Client: The target is a siderophore-interacting protein from an unclassified Dietzia, possibly just one domain: PWAAWAPGAAGRVVCAGDETAAPALLSIAGELAAEPRGTREVRIVLELPTPADVRALSAEAPETVTLLSRSGERGHALVHHLAGLLGVGQGCVESVLDGRRPAEREWQTATTVSAGDPYVFLAGEAGLVRAMRRLAVDGAGIPKGAVSFMGYWRRGAAES

The starting design is an 84-residue minibinder: MKEELLEILREAFEVAEKEGKSAPLYRAFREFIQLALRDKNVEKGVNVIIRLLRRAIKSKDPEAIRRLGAAMKNWVDFFVRKER

This is the structural model for those sequences.
């Protein structure tokens, strides 16, 4: 079996991603909504390209899903919102947004999850995923082993 | 399965073929559609992707089509069993 999505006993789950992560994040939201109420705190954040895209999904999205429309550059709305969820200050937000670069490793499955740690799942454009991972690990102090990330694509790359 | 989804996929494949797209991208789209037929929560995410594909097709943006296809393949490989 695949272990890439494996929140284990985590009492808190936080997921974030851009529009290319929508199938994954909405699938996760549905799976977690089927759990008994109170099993864990769930927050899922999805940044879509336009307000019309948000409106098109709004009636169907579970209450655990926050839909953001892109404002300014890709990922800025998402990182600001995620920082609020994680309690990370504005200075760190500015740092990760200014230093955004594609990660060398585009994929990593969380290796250790305990009930006391949040389980974090990040997916989308590689540079954005790197920025969000830095926010979680460096900014919020979340152990690297509790963070799963998937860079689905990379902006500016000529490869396929 | 919605015939509309199949037609959008067919159109996306034709645009990608004009730009030298590979068969793996086409297979990924087909598998994505099959998953949408089996899971209501996957269908919601598929509808987001289809909306974006329609935009990319109308603007003739093959890179956007490739990007969306790659995301779908990675999702399939990530959450469901891989096709041989």

Where does it sit?

Consultant: Its third helix lies against target Pro23, Leu57, Asp53 and Glu60, while its fourth reaches Trp2, Trp5, Ala24, Met150 and Tyr152. The structures and binding effects are a model's predictions, presumably sensible guesses, but never measured. Each variant mutates the baseline, the best binder so far.

Client: What about lysine 44 to proline, phenylalanine 78 to tyrosine and arginine 81 to tyrosine?

Consultant: That is predicted to bind far worse, with no reliable placement. Baseline Lys44 hydrogen-bonds to the backbone of target Glu60. Proline cannot, and may distort helix 3, though all three mutations are suspects.

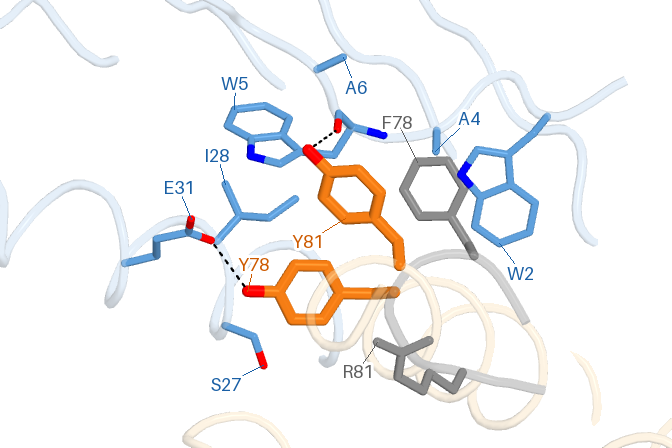
Phenylalanine 78 and arginine 81 to tyrosine near target Trp2, Trp5 and Glu31, with old side chains gray, new ones orange and target residues blue. Dashes in these pictures mark polar contacts in a single prediction; the text counts only contacts that most of the models share.

Client: Methionine 72 and tryptophan 75 both to phenylalanine, with phenylalanine 78 to histidine?

Consultant: Predicted binding is worse. In helix 4, Phe75 still covers target Pro23 and Ala24, but position 72 loses Pro23. His78 keeps target Met150 and gains a backbone bond to Ala3, yet leaves Trp5 and Phe121. Reduced nonpolar packing may be the cost.

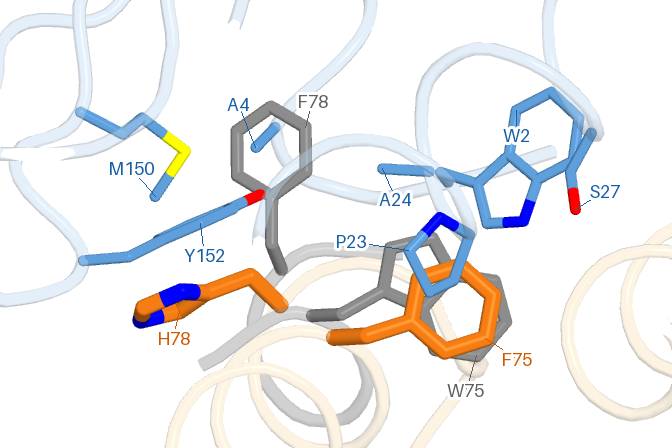
Phenylalanine 78 to histidine and tryptophan 75 to phenylalanine near target Pro23, Ala24 and Met150.

Client: Phenylalanine 32 to tryptophan, lysine 44 to arginine and phenylalanine 78 to methionine?

Consultant: It should bind about the same, so the baseline stays. Arg44 preserves the hold on target Glu60. Met78 retains only target Met150, a loss perhaps offset by Trp32 reaching from helix 2 to target Pro23.

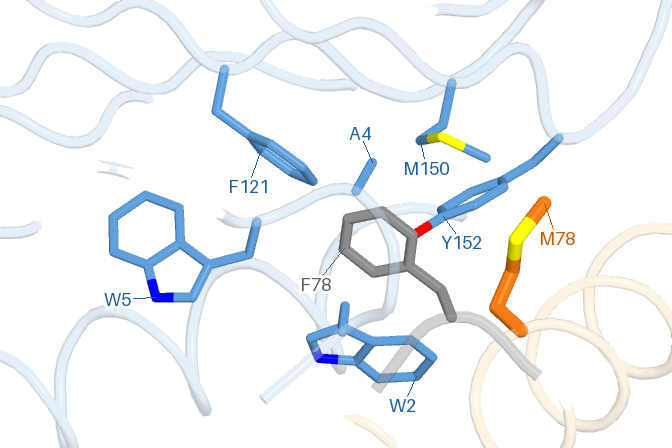
Phenylalanine 78 to methionine near target Trp5, Phe121 and Met150.

Client: Lysine 44 to arginine, glycine 69 to tyrosine and phenylalanine 78 to lysine?

Consultant: The model expects far worse binding and finds no convincing pose. Arg44 was just tolerated, so suspicion falls on Lys78 bringing charge into a nonpolar patch, or on Tyr69 crowding helix 4.

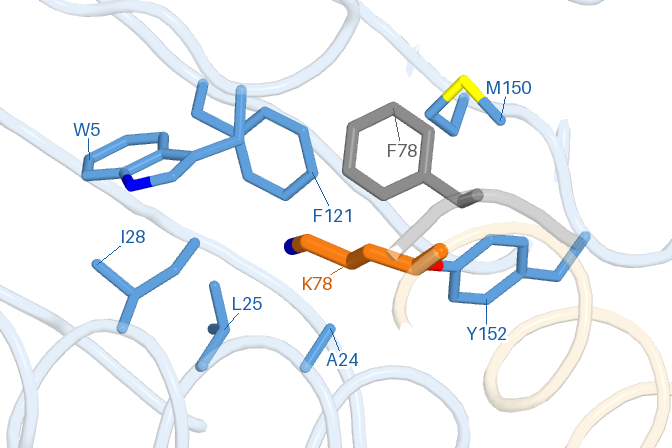
Phenylalanine 78 to lysine, overlaid on the baseline pose near target Trp5, Phe121 and Met150.

Client: Asparagine 74 to aspartate, phenylalanine 78 to glutamine and phenylalanine 79 to tyrosine?

Consultant: Far worse predicted binding, with the placement uncertain. Baseline Asn74 hydrogen-bonds to target Tyr152's backbone, and aspartate lacks its side-chain donor. Gln78 also removes a ring that packed against target Trp5.

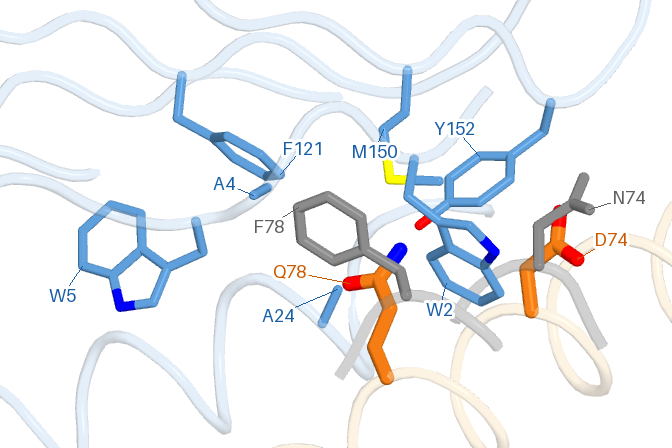
Phenylalanine 78 to glutamine and asparagine 74 to aspartate near target Trp5, Met150 and Tyr152.

Client: Aspartate 39 to tyrosine, arginine 55 to lysine and phenylalanine 79 to tryptophan?

Consultant: This is predicted to bind far worse and has no dependable pose. Lysine keeps Arg55's charge but may pair less well with target Asp53. The other positions had little or no target contact, so any effect there is unexplained.

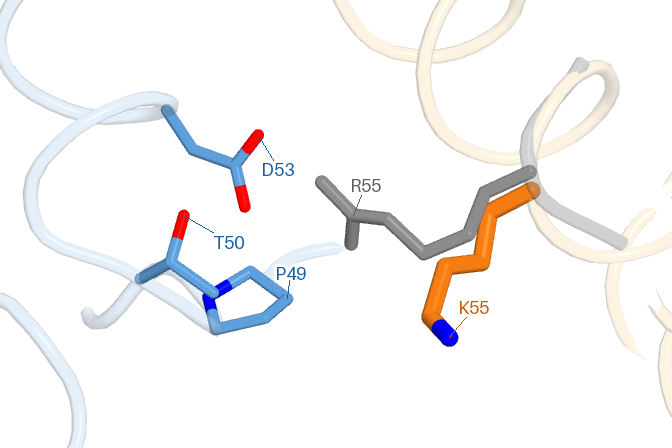
Arginine 55 to lysine, overlaid on the baseline pose near target Thr50 and Asp53.

Client: Valine 48 to proline, arginine 66 to isoleucine and phenylalanine 78 to tryptophan?

Consultant: Binding is expected to be far worse, with no trustworthy docking. Val48 rests against target Ala22 and Leu57, and proline there could kink helix 3. That leaves Trp78 hard to judge.

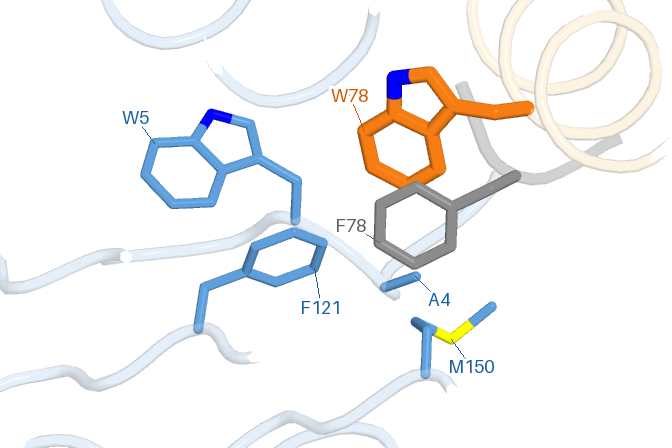
Phenylalanine 78 to tryptophan, overlaid on the baseline pose near target Trp5, Phe121 and Met150.

Client: Phenylalanine 32 to valine, arginine 55 to tyrosine and valine 80 to isoleucine?

Consultant: The prediction is far worse binding, without a settled pose. Tyrosine cannot reproduce Arg55's salt bridge to target Asp53. Positions 32 and 80 had no lasting target contact, but might affect the fold.

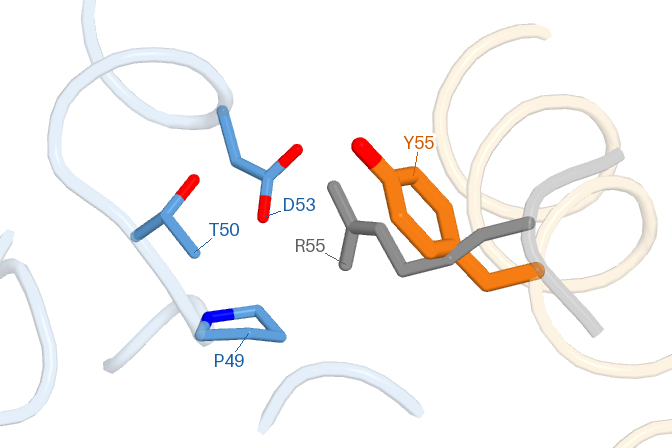
Arginine 55 to tyrosine, overlaid on the baseline pose near target Thr50 and Asp53.

Client: Lysine 44 to asparagine, arginine 51 to tyrosine and lysine 82 to leucine?

Consultant: It is predicted to bind worse. The shorter Asn44 only grazes target Glu60, and Tyr51, despite added packing, trades a salt bridge with target Asp53 for a hydrogen bond. Leu82 merely brushes the target. This acidic stretch seems to prefer positive partners.

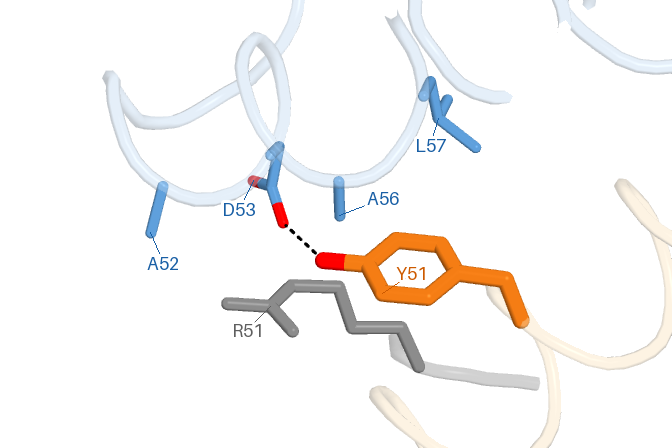
Arginine 51 to tyrosine near target Asp53, Ala56 and Leu57.

Client: Asparagine 47 to lysine, lysine 73 to leucine and arginine 81 to tyrosine?

Consultant: This is predicted to bind better, and all three carry into the new baseline. Lys47 newly meets target Glu60, a plausible charge match. Tyr81 keeps target Trp2, hydrogen-bonds to its backbone and adds Ala4. Leu73 makes no steady contact. The pose shifts, and Asn74 leaves target Tyr152, so credit is hard to assign.

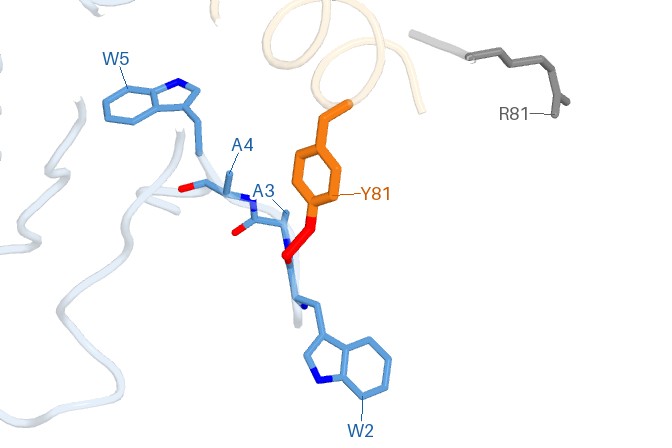
Arginine 81 to tyrosine near target Trp2 and Ala4, with the old binder overlaid on the new pose.

Client: Leucine 73 to phenylalanine, tryptophan 75 to phenylalanine and tyrosine 81 to tryptophan?

Consultant: The model expects better binding, making this the baseline. Phe75 retains target Pro23 and Ala24, while Trp81 retains Trp2 and Ala4 without the hydrogen bond. Phe73 stays off the target, and binder Ala70 now touches target Thr20. These contacts don't clearly explain the gain.

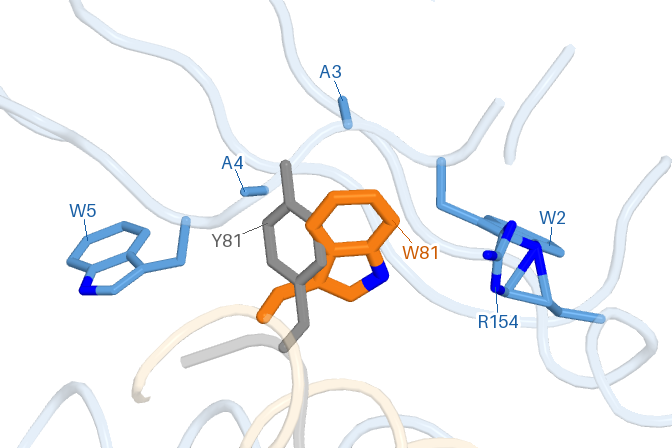
Tyrosine 81 to tryptophan near target Trp2 and Ala4.

Client: Alanine 70 to isoleucine, phenylalanine 78 to tyrosine and tryptophan 81 to tyrosine?

Consultant: Predicted binding is essentially unchanged, and so is the baseline. Ile70 stays on target Thr20. Tyr78 gains a hydrogen bond to target Glu31 but leaves Met150, and Tyr81 loses target Ala4. Gains and losses may cancel.

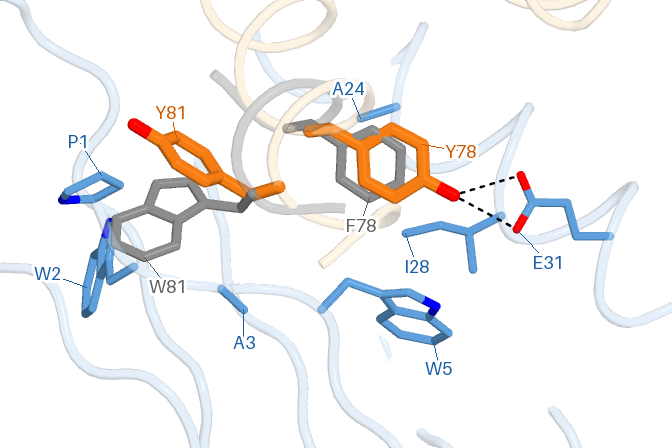
Phenylalanine 78 and tryptophan 81 to tyrosine near target Trp2, Trp5 and Glu31.

Client: Glutamate 31 to phenylalanine, phenylalanine 78 to tyrosine and tryptophan 81 to phenylalanine?

Consultant: That one is expected to bind worse. Tyr78 leaves target Met150, this time with no hydrogen bond in return, which may matter. Phe81 still packs on target Trp2 and Ala4, adding Ala3, while binder Phe31 finds no partner on the target.

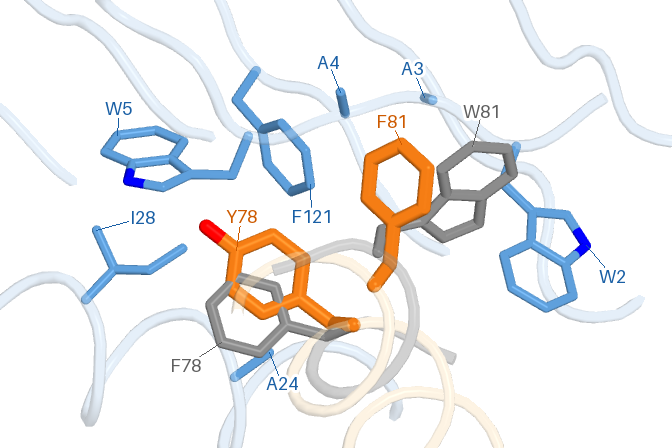
Phenylalanine 78 to tyrosine and tryptophan 81 to phenylalanine near target Trp2, Trp5 and Ile28.

Client: Isoleucine 49 to phenylalanine, aspartate 77 to glutamine and tryptophan 81 to glutamate?

Consultant: Far worse binding is predicted. Glu81 gives up the ring packing on target Trp2 and Ala4, and Gln77 loses a faint touch on target Arg154. Phe49 adds target Thr20 to Pro23, but its bulk may drive the accompanying pose shift.

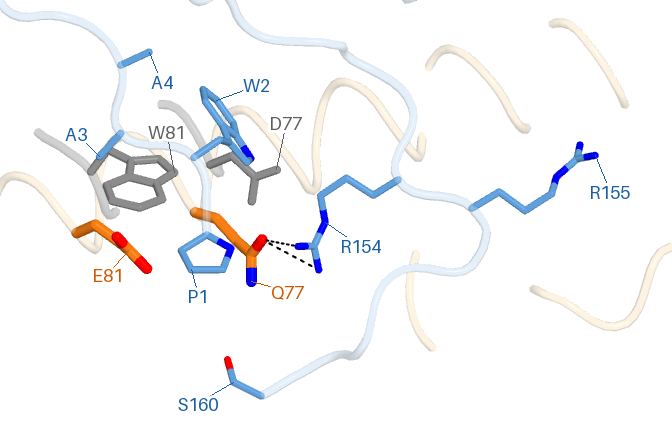
Tryptophan 81 to glutamate and aspartate 77 to glutamine near target Trp2, Ala4 and Arg154.

Client: Arginine 27 to glutamine, arginine 51 to glutamate and alanine 71 to isoleucine?

Consultant: It is modelled as binding far worse, in a shifted pose. Arg51 in this baseline forms a salt bridge with target Glu60, which glutamate probably repels. Ile71 keeps target Thr20 and Pro23 but may crowd them. Gln27 stays clear of the target.

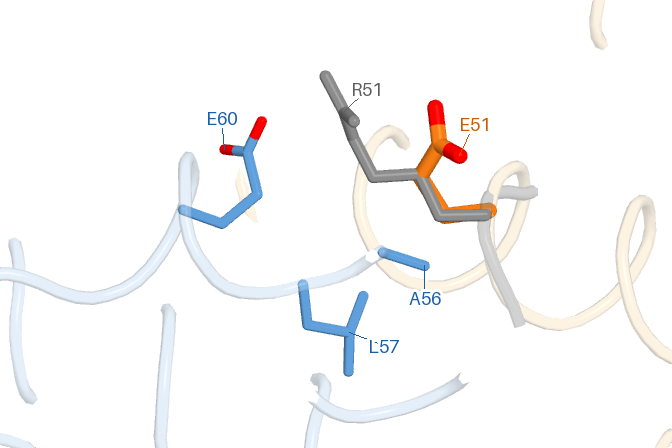
Arginine 51 to glutamate near target Ala56, Leu57 and Glu60.

Client: Arginine 55 to tyrosine, aspartate 77 to asparagine and phenylalanine 78 to tyrosine?

Consultant: Predicted binding becomes far worse. Tyr55 loses the salt bridge to target Asp53, Asn77 drops away from target Arg154, and in the altered pose Tyr78 only skims target Met150. Losing Arg55 is a plausible cause.

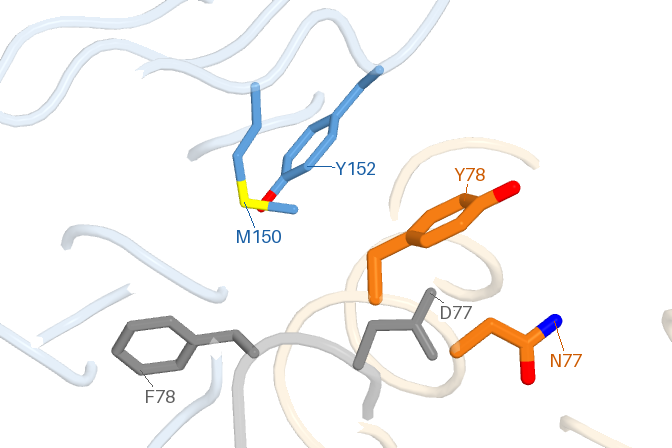
Phenylalanine 78 to tyrosine and aspartate 77 to asparagine near target Met150 and Tyr152, with the old binder overlaid on the new pose.

Client: Alanine 70 to isoleucine, phenylalanine 73 to leucine and phenylalanine 78 to tyrosine?

Consultant: This is predicted to bind better and becomes the baseline. Ile70 extends from target Thr20 to Tyr152. Tyr78 keeps target Trp5, Ala24 and Ile28, exchanging Met150 for a hydrogen bond to Glu31. The earlier Ile70 and Tyr78 pairing only tied, so having Trp81, Leu73 or both seems to matter, although Leu73 has no steady target contact.

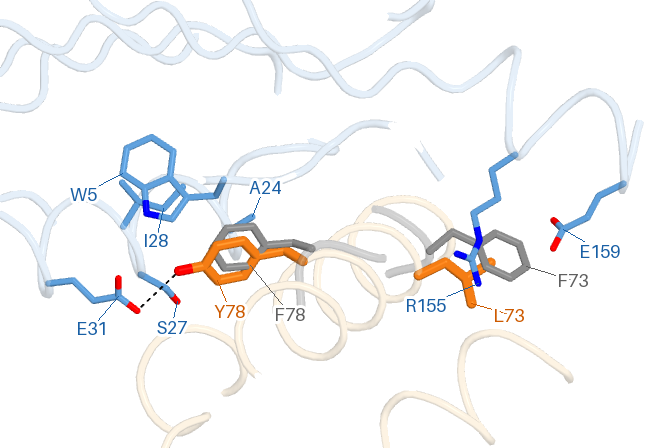
Phenylalanine 78 to tyrosine and phenylalanine 73 to leucine near target Trp5, Ile28 and Glu31.

Client: Which design is best overall?

Consultant: That last variant, predicted to bind far better than the start, with a confidently modelled interface. It carries Lys47, Ile70, Leu73, Phe75, Tyr78 and Trp81: MKEELLEILREAFEVAEKEGKSAPLYRAFREFIQLALRDKNVEKGVKVIIRLLRRAIKSKDPEAIRRLGIAMLNFVDYFVWKER

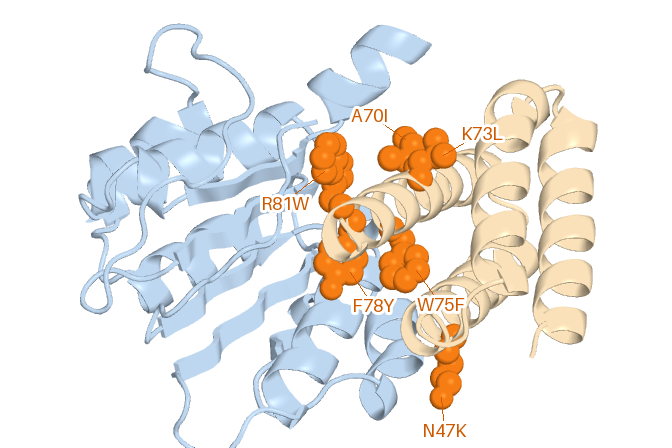
The final complex, with the target pale blue, the binder pale orange and side chains differing from the start as orange spheres.

Client: What does this target want from a binder?

Consultant: The predictions favor long, positive side chains along helix 3: Lys44, Lys47 and Arg51 around target Glu60, and Arg55 against Asp53. They favor a nonpolar middle, with binder Val48, Ile49, Ala71 and Phe75 around target Pro23, Leu52 on Leu57, and Ile70 on Thr20 and Tyr152.

Binder position 78 suits a ring against target Trp5, with tyrosine useful in some combinations where it reaches Glu31. Position 81 suits an aromatic beside the target's first residues.

The predictions discourage proline in helix 3, replacing Arg51 or Arg55, lysine, glutamine or histidine at 78, and glutamate at 81. Since mutations always came together, each preference is an inference.